Substitutions in a nanobody against a tapeworm dynein light chain

The target, dynein light chain from Eucestoda: MALATQSCNCIQQDEDPCANKPRFIRHDLNEKLESFFLEMVYRACNIYDDPVELCTALKQCLDKKFGPMWHVIVGQTFGGHFEHDPKSFAYIQFKGLSFLMFKFG

The starting nanobody: EVQLVESGGGLVQAGGSLRLSCAASGFTISTSLMGWYRQAPGKQRVVVASIFGPFPPEYPDSVKGRFTISRDNAKNTVYLQMNSLKPEDTAVYYCAKRELTPSGYKYHWGQGTQVTVSS

Here is the predicted structure of the unmutated complex.
């Protein structure tokens, strides 16, 4: 399935060559969880635009799925330094926002 | 191994209803993106409903309000309720598991079930 254009005018049904989809910048997740995190961010952004609402929705999804003590930061540009549990860190970009999610506590 | 088996297709008059079922095995539907797709003769396969996690289902405008996707996690089964059917809904309907990976989309398809809507 070869494709990609800036304008999306050659989109095939089963691909999105405009790359308007979430992408990992960094993570330590089990690879079996990659699609869950990407889809979660994609779906949340279909509903909410506001970073605070995005954080709330993502945290609720993560806490329900994986247990409590997930932390979520959403914004355009930020620095951060934190500890996290092994295999529980994801940093995703989508729609000009960065999504930092990790479990600690 | 991932397996998806669709059922419930058939012949129905315009304005009628059908309910499709998709029995899944080899994975858990509650943590997967599940969808219904259709392919009319000579056309590309297109999505008509999708469901993932706690988020609301998504539908294209052409079926919104008429089609409803749902799932029964205990039976590992996905459903498509199709109401107010039109002749243009005639197609083979496929259930699929979609994965959004760093390199693109990956699909696992069922064999399909025929839906024919007569005038």

The site centres on a target helix that presents S35, F36, L38, E39, M40, Y42, R43, A44, N46 and I47, a mix of hydrophobic, polar and charged side chains. It also takes in the target's N20 to F24 segment and a second helix bearing C61, K64 and K65. Both chains are numbered sequentially, without an antibody numbering scheme.

Nothing here is measured: every structure and every effect on binding is a computed prediction. Each mutant is made from, and compared with, the parent, meaning the best design up to that point. Substitutions are always in the binder.

Mutant 1. The binder carrying T31->D is predicted to far outperform the starting nanobody in binding the target. The starting design cannot be placed reliably on the target, whereas the mutant settles into a pose with D31, in CDR1, forming a salt bridge to target K65. Threonine cannot supply that negative charge, which probably helps anchor the loop. This mutant becomes the parent.

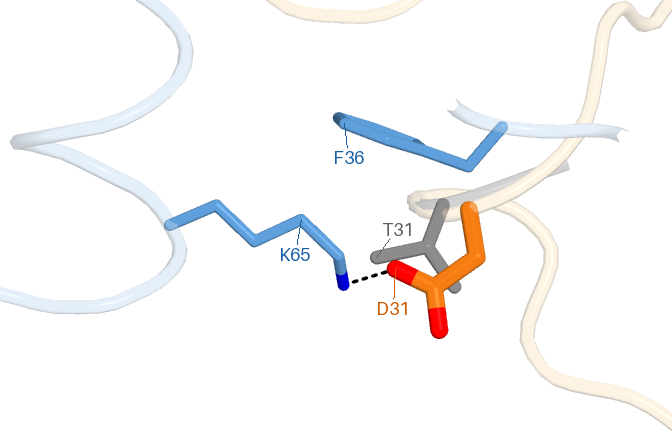
T31->D is shown with the old side chain in gray, the new one in orange, and target residues F36 and K65 in blue. The close-ups each come from a single predicted structure, whose polar contacts are dashed; the discussion ignores those that don't recur across predictions.

Mutant 2. In this binder, G104->P sharply reduces predicted binding. G104, in CDR3, only grazes target K21, yet with proline there the binder no longer has a dependable pose. With so little direct contact to lose, the likely cause is the backbone: proline's ring restricts the shapes a loop can take. The parent is kept.

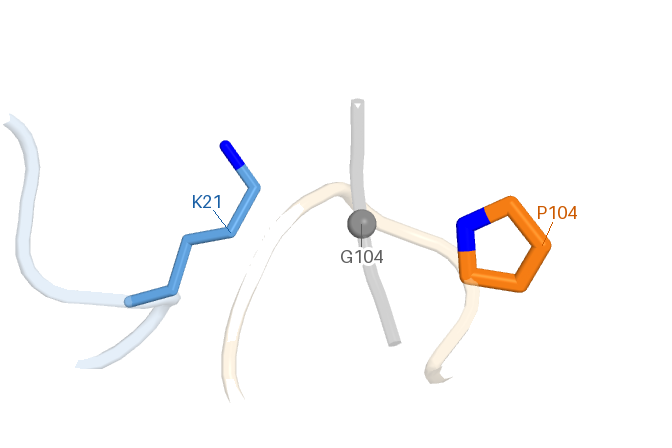
G104->P is shown near target K21, with the mutant laid onto the parent's pose.

Mutant 3. Next is L100->I + G104->D. Predicted verdict: a gain. In CDR3, I100 keeps leucine's packing against target K21, P22, L38 and E39 and its backbone hydrogen bond to S35, and also reaches target Y42. D104, like glycine, only brushes target K21. Elsewhere, binder P56 and T101 gain backbone hydrogen bonds to target R43 and K21, respectively, and binder Y105 comes to rest on K21. The loop may be better seated, but neither substitution can be credited alone. Both are carried forward.

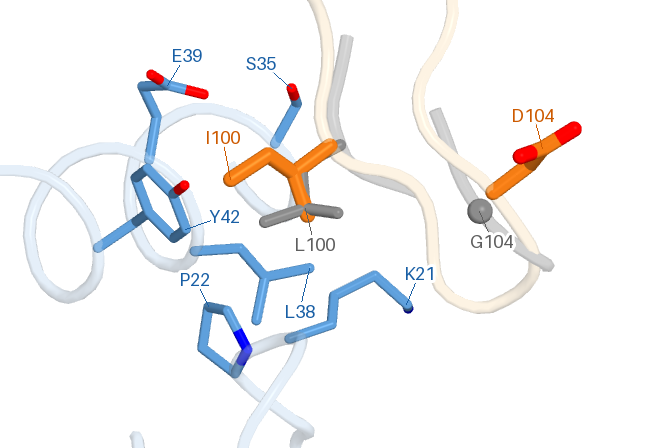
L100->I + G104->D is shown with target K21, P22, S35, L38, E39 and Y42.

Mutant 4. The Y105->K variant is modelled as a much weaker binder than the parent. Y105, in CDR3, lies against target K21 and hydrogen bonds to the backbone of target N20. Lysine finds no lasting contact, and binder I100 loses its hold on target P22 and S35. A flat ring probably suits the hydrocarbon stem of target K21 better than another flexible, positive side chain does. Tyrosine stays.

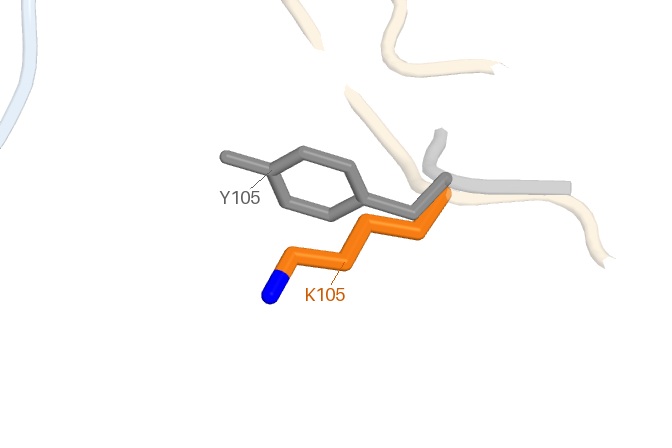
Y105->K is shown with the parent laid onto the mutant's pose and no target residue near enough to draw.

Mutant 5. With I100->Y, the binder is expected to bind less tightly. Tyrosine retains this CDR3 position's contacts with target P22, L38 and E39, and packs against target S35 while keeping the backbone hydrogen bond there. However, it gives up target K21 and Y42, and binder T101 loses its backbone bond to K21. In this parent, the larger ring seems to loosen the loop's grip around that lysine. The substitution is dropped.

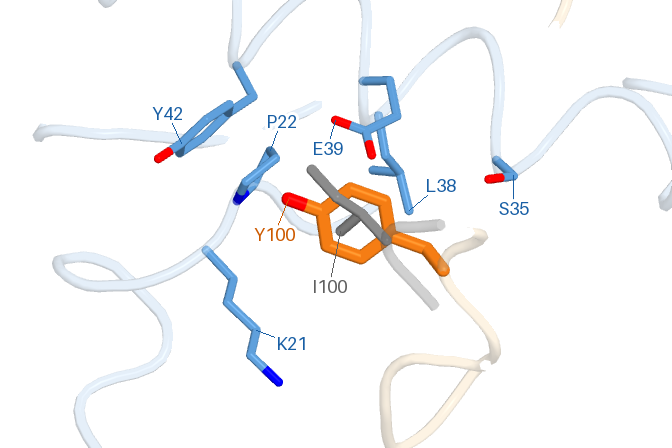
I100->Y is shown among target K21, P22, S35, L38, E39 and Y42.

Mutant 6. The binder carrying Y105->W roughly matches the parent in predicted binding. Tryptophan gives up the hydrogen bond to target N20 but still covers K21 and extends to target C18 and Y42. Binder P102 gains contact with target L38, while binder I100 leaves target P22. These exchanges appear to balance, suggesting that an aromatic face matters more here than tyrosine's hydroxyl. The parent is unchanged.

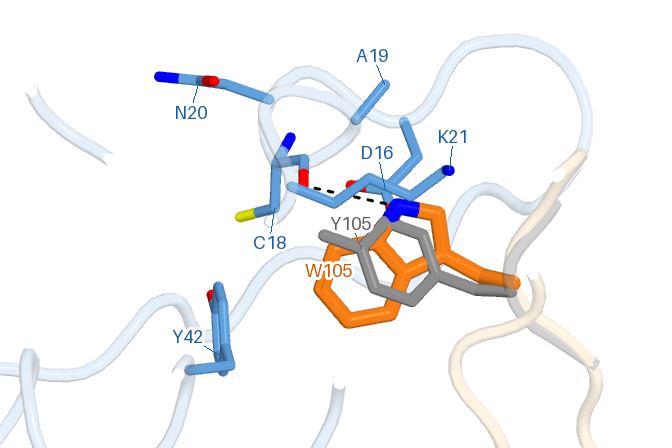
Y105->W is shown near target C18, N20, K21 and Y42, with the parent laid onto the mutant's pose.

Mutant 7. Next is F55->W + E99->D. Predicted verdict: a loss. F55, in CDR2, nestles among target M40, R43, A44, I47 and C61; tryptophan keeps all of these and adds A57. In CDR3, E99 hardly reaches target S35, while D99 packs against it. The contacts do not explain the loss, and it cannot be assigned to either substitution. Neither is kept.

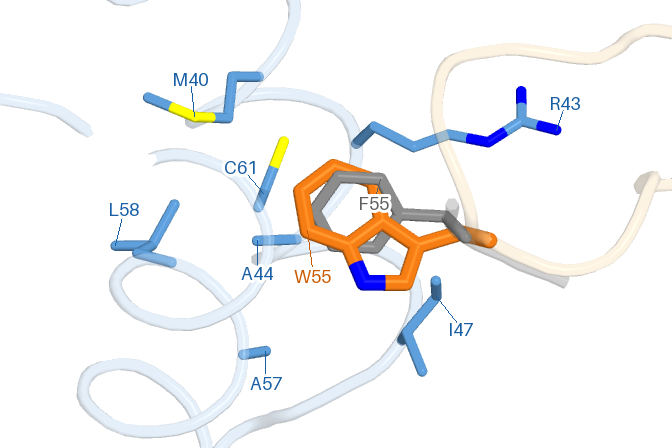
F55->W is shown with target M40, R43, A44, I47, A57 and C61.

Mutant 8. In this binder, P102->N boosts predicted binding. Proline at this CDR3 position offers only a backbone hydrogen bond to target K21. Asparagine preserves it, packs against target R23 and F24, and hydrogen bonds to the F24 backbone. A short, neutral amide is well suited to pairing with the exposed backbone of a strand, which plausibly accounts for the gain. N102 joins the parent.

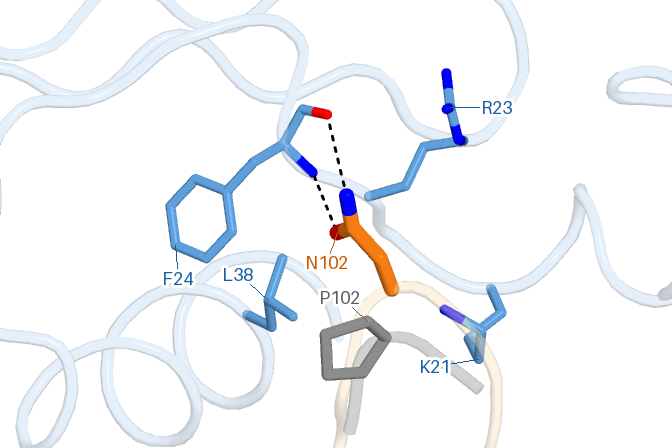
P102->N is shown beside target K21, R23, F24 and L38.

Mutant 9. The I51->V variant is predicted to be little different from the parent in binding. Both side chains at this CDR2 position make only glancing contact with target R43, so trimming a methyl group presumably changes little that the target encounters. Isoleucine is retained.

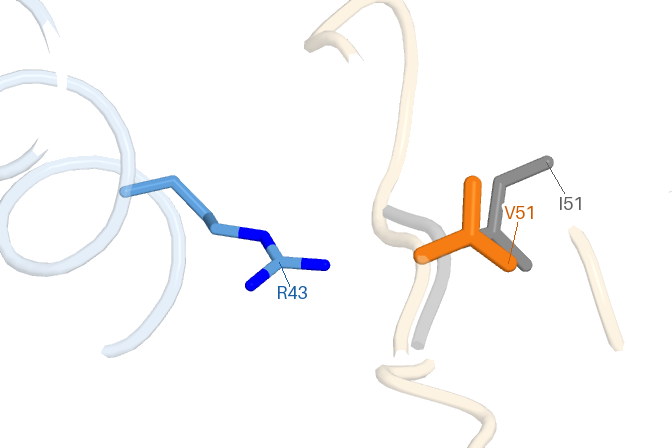
I51->V is shown near target R43.

Mutant 10. With I100->Y, now in the parent carrying N102, the binder is expected to bind about as tightly. Tyrosine keeps the contacts with target S35, L38 and E39, and trades packing on target K21, P22 and Y42 for hydrogen bonds to E39. The pose shifts, costing binder S50 and E58 their bonds to target R43, and E58 its packing on target N46. The same substitution is a loss in mutant 5, so its effect depends on context; perhaps N102 now helps secure the loop. I100 stays.

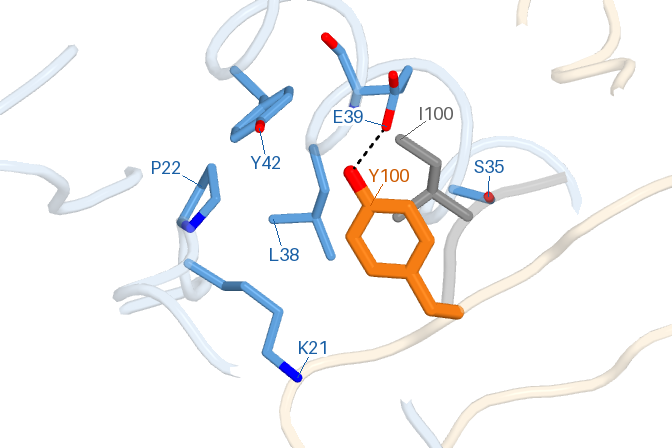
I100->Y is shown with target K21, P22, S35, L38, E39 and Y42.

Mutant 11. The binder carrying E58->R is predicted to underperform the parent. E58, in CDR2, forms a salt bridge with target R43 and a hydrogen bond to target N46. Arginine still contacts both, but sets a positive charge beside R43. The binder shifts, making new contacts with target I11, E15 and C18 while its I100 leaves target K21. Those additions apparently fail to offset the switch from attraction to repulsion. Glutamate is kept.

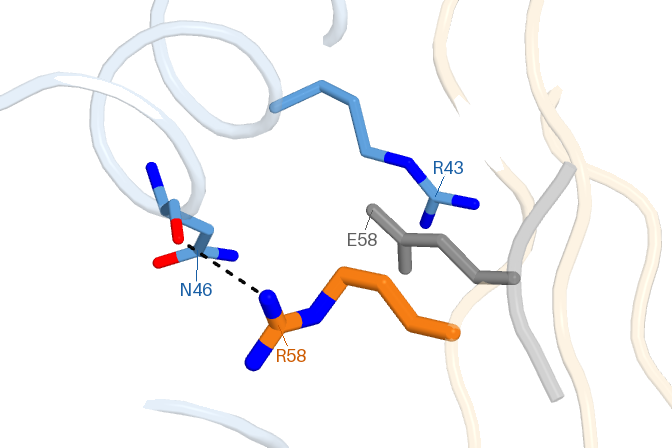
E58->R is shown with target R43 and N46.

Mutant 12. In this binder, N102->E reduces predicted binding. The backbone hydrogen bond to target K21 survives, but the contacts with target R23 and F24 disappear, and binder E58 lets go of target N46. Although target R23 is nearby, glutamate forms no salt bridge with it. This CDR3 position seems to reward asparagine's length and ability to donate a hydrogen bond more than a negative charge. The parent stands.

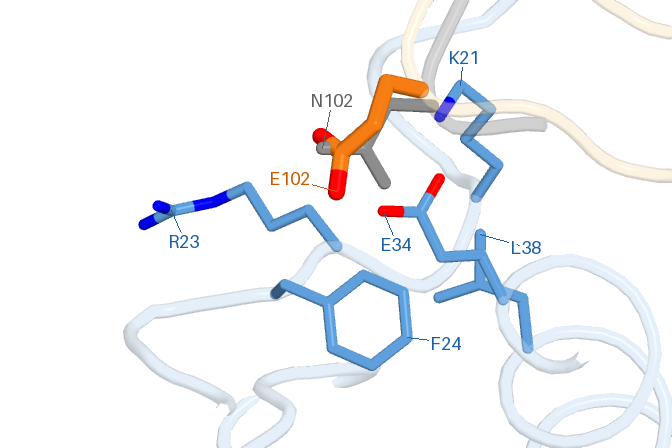
N102->E is shown with target K21, R23, F24, E34 and L38.

Mutant 13. Next is I29->V. Predicted verdict: neutral. Neither residue at this CDR1 position keeps up any contact with the target, and such a conservative swap probably leaves the loop's shape intact. It is not carried forward.

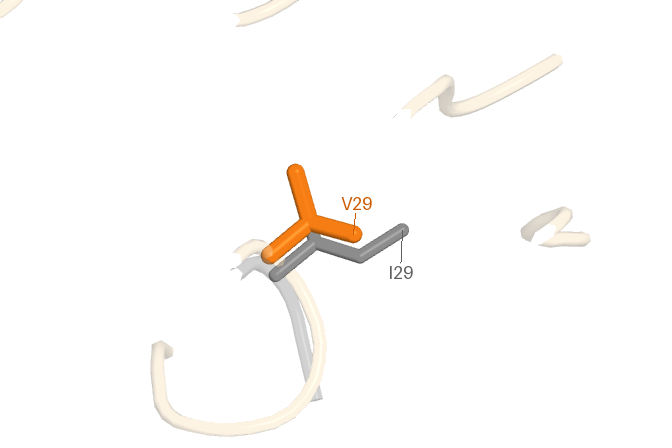
I29->V is shown with no target residue close enough to draw.

Mutant 14. The F55->H variant is modelled as a far weaker binder than the parent. Of phenylalanine's partners, target M40, R43, A44, I47 and C61, histidine retains only R43. The pose moves, separating binder P56 from target I47 and binder E58 from target N46. A smaller, more polar ring is likely a poor match for this largely hydrophobic patch, and the neighbouring CDR2 contacts seem to depend on that fit. F55 remains.

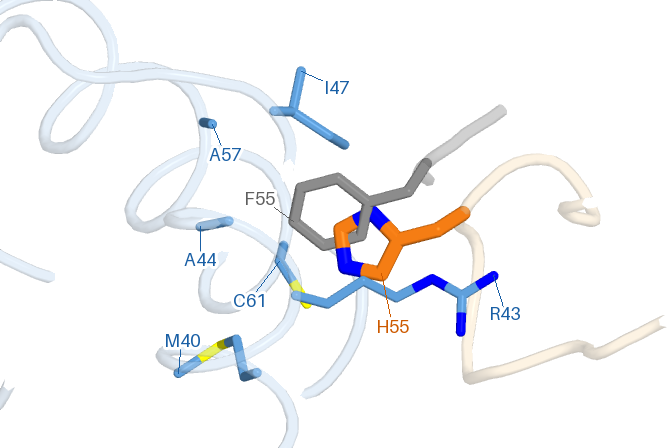
F55->H is shown among target M40, R43, A44, I47, A57 and C61.

Mutant 15. With S32->Y, the binder is expected to bind more tightly. Serine at this CDR1 position has no persistent target contact, whereas tyrosine reaches across to pack against target S35. Binder S30 also gains a backbone hydrogen bond to target K65. Binder P56, E58 and I100 lose packing on target I47, N46 and P22, respectively, but a better engaged CDR1 appears to outweigh this. Y32 is carried forward.

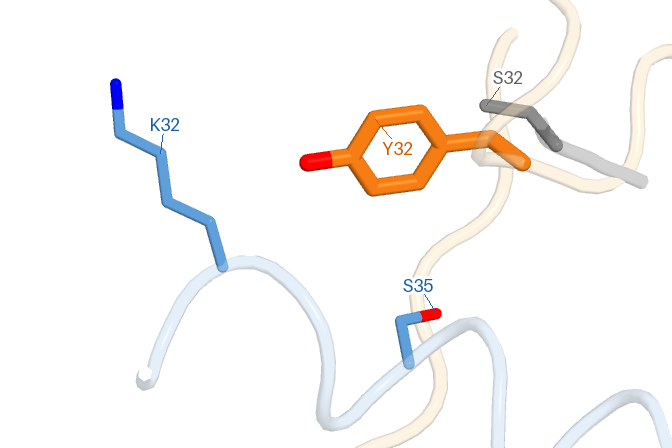
S32->Y is shown beside target K32 and S35.

Mutant 16. The binder carrying R98->E falls short of the parent in predicted binding. R98, in CDR3, forms a salt bridge with target E39. Glutamate puts a negative charge next to that acid instead, and binder S50 loses its backbone hydrogen bond to target R43. As at binder position 58, breaking a complementary charge pair is the likely cost. Arginine stays.

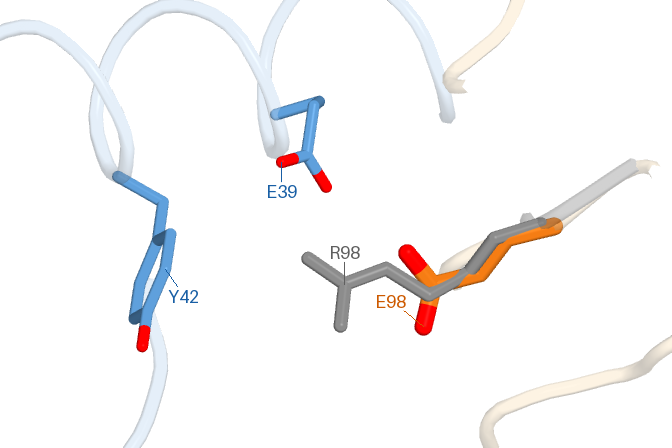
R98->E is shown with target E39 and Y42.

Mutant 17. In this binder, P54->F leaves predicted binding essentially unaltered. Proline, in CDR2, rests against target C61, and phenylalanine extends that contact to target K64 and K65. The extra packing brings no clear benefit, perhaps because it is offset by the loss of proline's rigidity. The parent keeps P54.

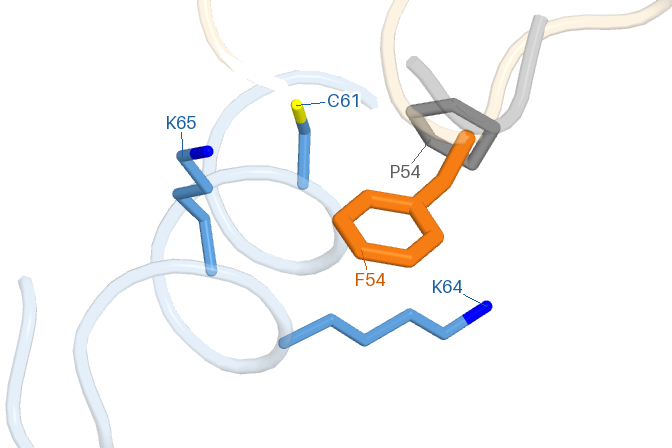
P54->F is shown with target C61, K64 and K65.

Mutant 18. Next is D31->A + N102->R. Predicted verdict: a large loss. In CDR1, alanine forfeits the salt bridge to target K65 and merely skims target F36, while binder S30 loses its backbone bond to K65 and binder Y32 leaves target S35. In CDR3, arginine keeps the backbone bond to target K21 but exchanges the contacts with target R23 and F24 for a hydrogen bond to H27 and a salt bridge with E34. Packing on target I47 and Y42 returns elsewhere. A loosened CDR1 would fit with mutant 1, but either substitution could contribute. Both are discarded.

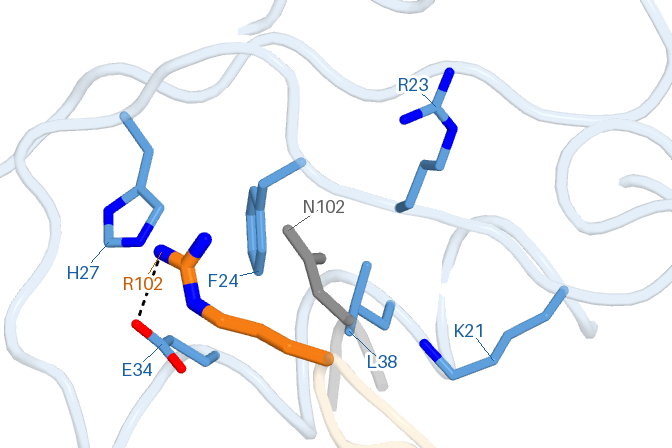
N102->R is shown with target K21, R23, F24, H27 and E34.

Mutant 19. The Y105->F variant is predicted to bind much like the parent. Removing the hydroxyl costs the hydrogen bond to target N20, but the ring still lies on target K21, and both it and binder I100 pick up target Y42. Together with the tryptophan and lysine mutants, this points to the aromatic ring as the useful feature at this CDR3 position. The parent is retained.

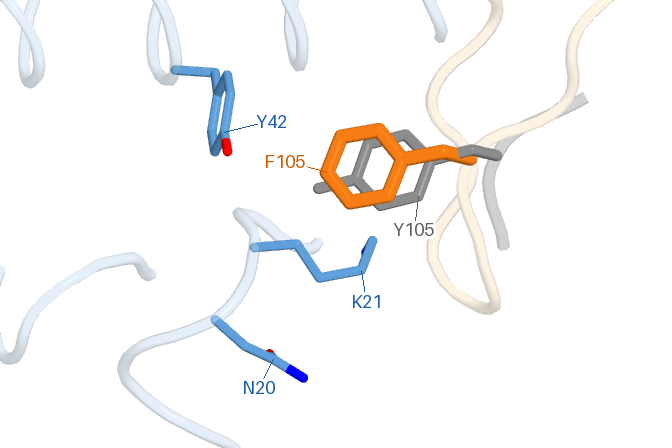
Y105->F is shown with target N20, K21 and Y42.

The best design overall is mutant 15, which carries T31->D + S32->Y + L100->I + P102->N + G104->D. It has a confidently modelled interface and is predicted to bind far better than the starting nanobody.

Its sequence: EVQLVESGGGLVQAGGSLRLSCAASGFTISDYLMGWYRQAPGKQRVVVASIFGPFPPEYPDSVKGRFTISRDNAKNTVYLQMNSLKPEDTAVYYCAKREITNSDYKYHWGQGTQVTVSS

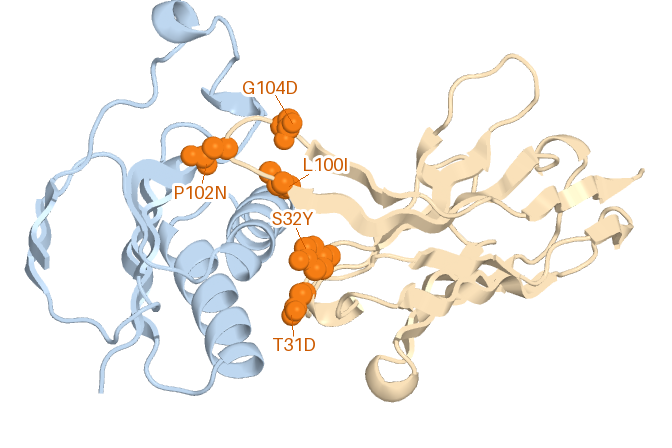
The final complex is shown with the target in pale blue, the binder in pale orange, and the side chains that differ from the start as orange spheres.

Against this target, the predictions favor a hydrophobic centre supported by complementary charges. Binder F52 covers target F36, E39, M40 and R43, while binder F55 occupies the patch formed by target M40, A44, I47 and C61. Phenylalanine is the best supported choice at 55: histidine fares far worse, and tryptophan appears only in a losing pair. Around this centre, the favored binder has acids at 31 and 58, facing target K65 and R43, and arginine at 98, facing target E39.

The predictions also favor binder tyrosine at 32 against target S35, isoleucine at 100 against target L38 and E39, asparagine at 102 along target R23 and F24, and an aromatic ring at 105 over target K21. Tyrosine at 100 is at best neutral. They argue against proline at binder position 104, lysine at 105, glutamate at 102 and charge reversals at 58 or 98. Trimming binder positions 29 and 51 or enlarging 54 makes little predicted difference, so added contact alone is no assurance of a better design.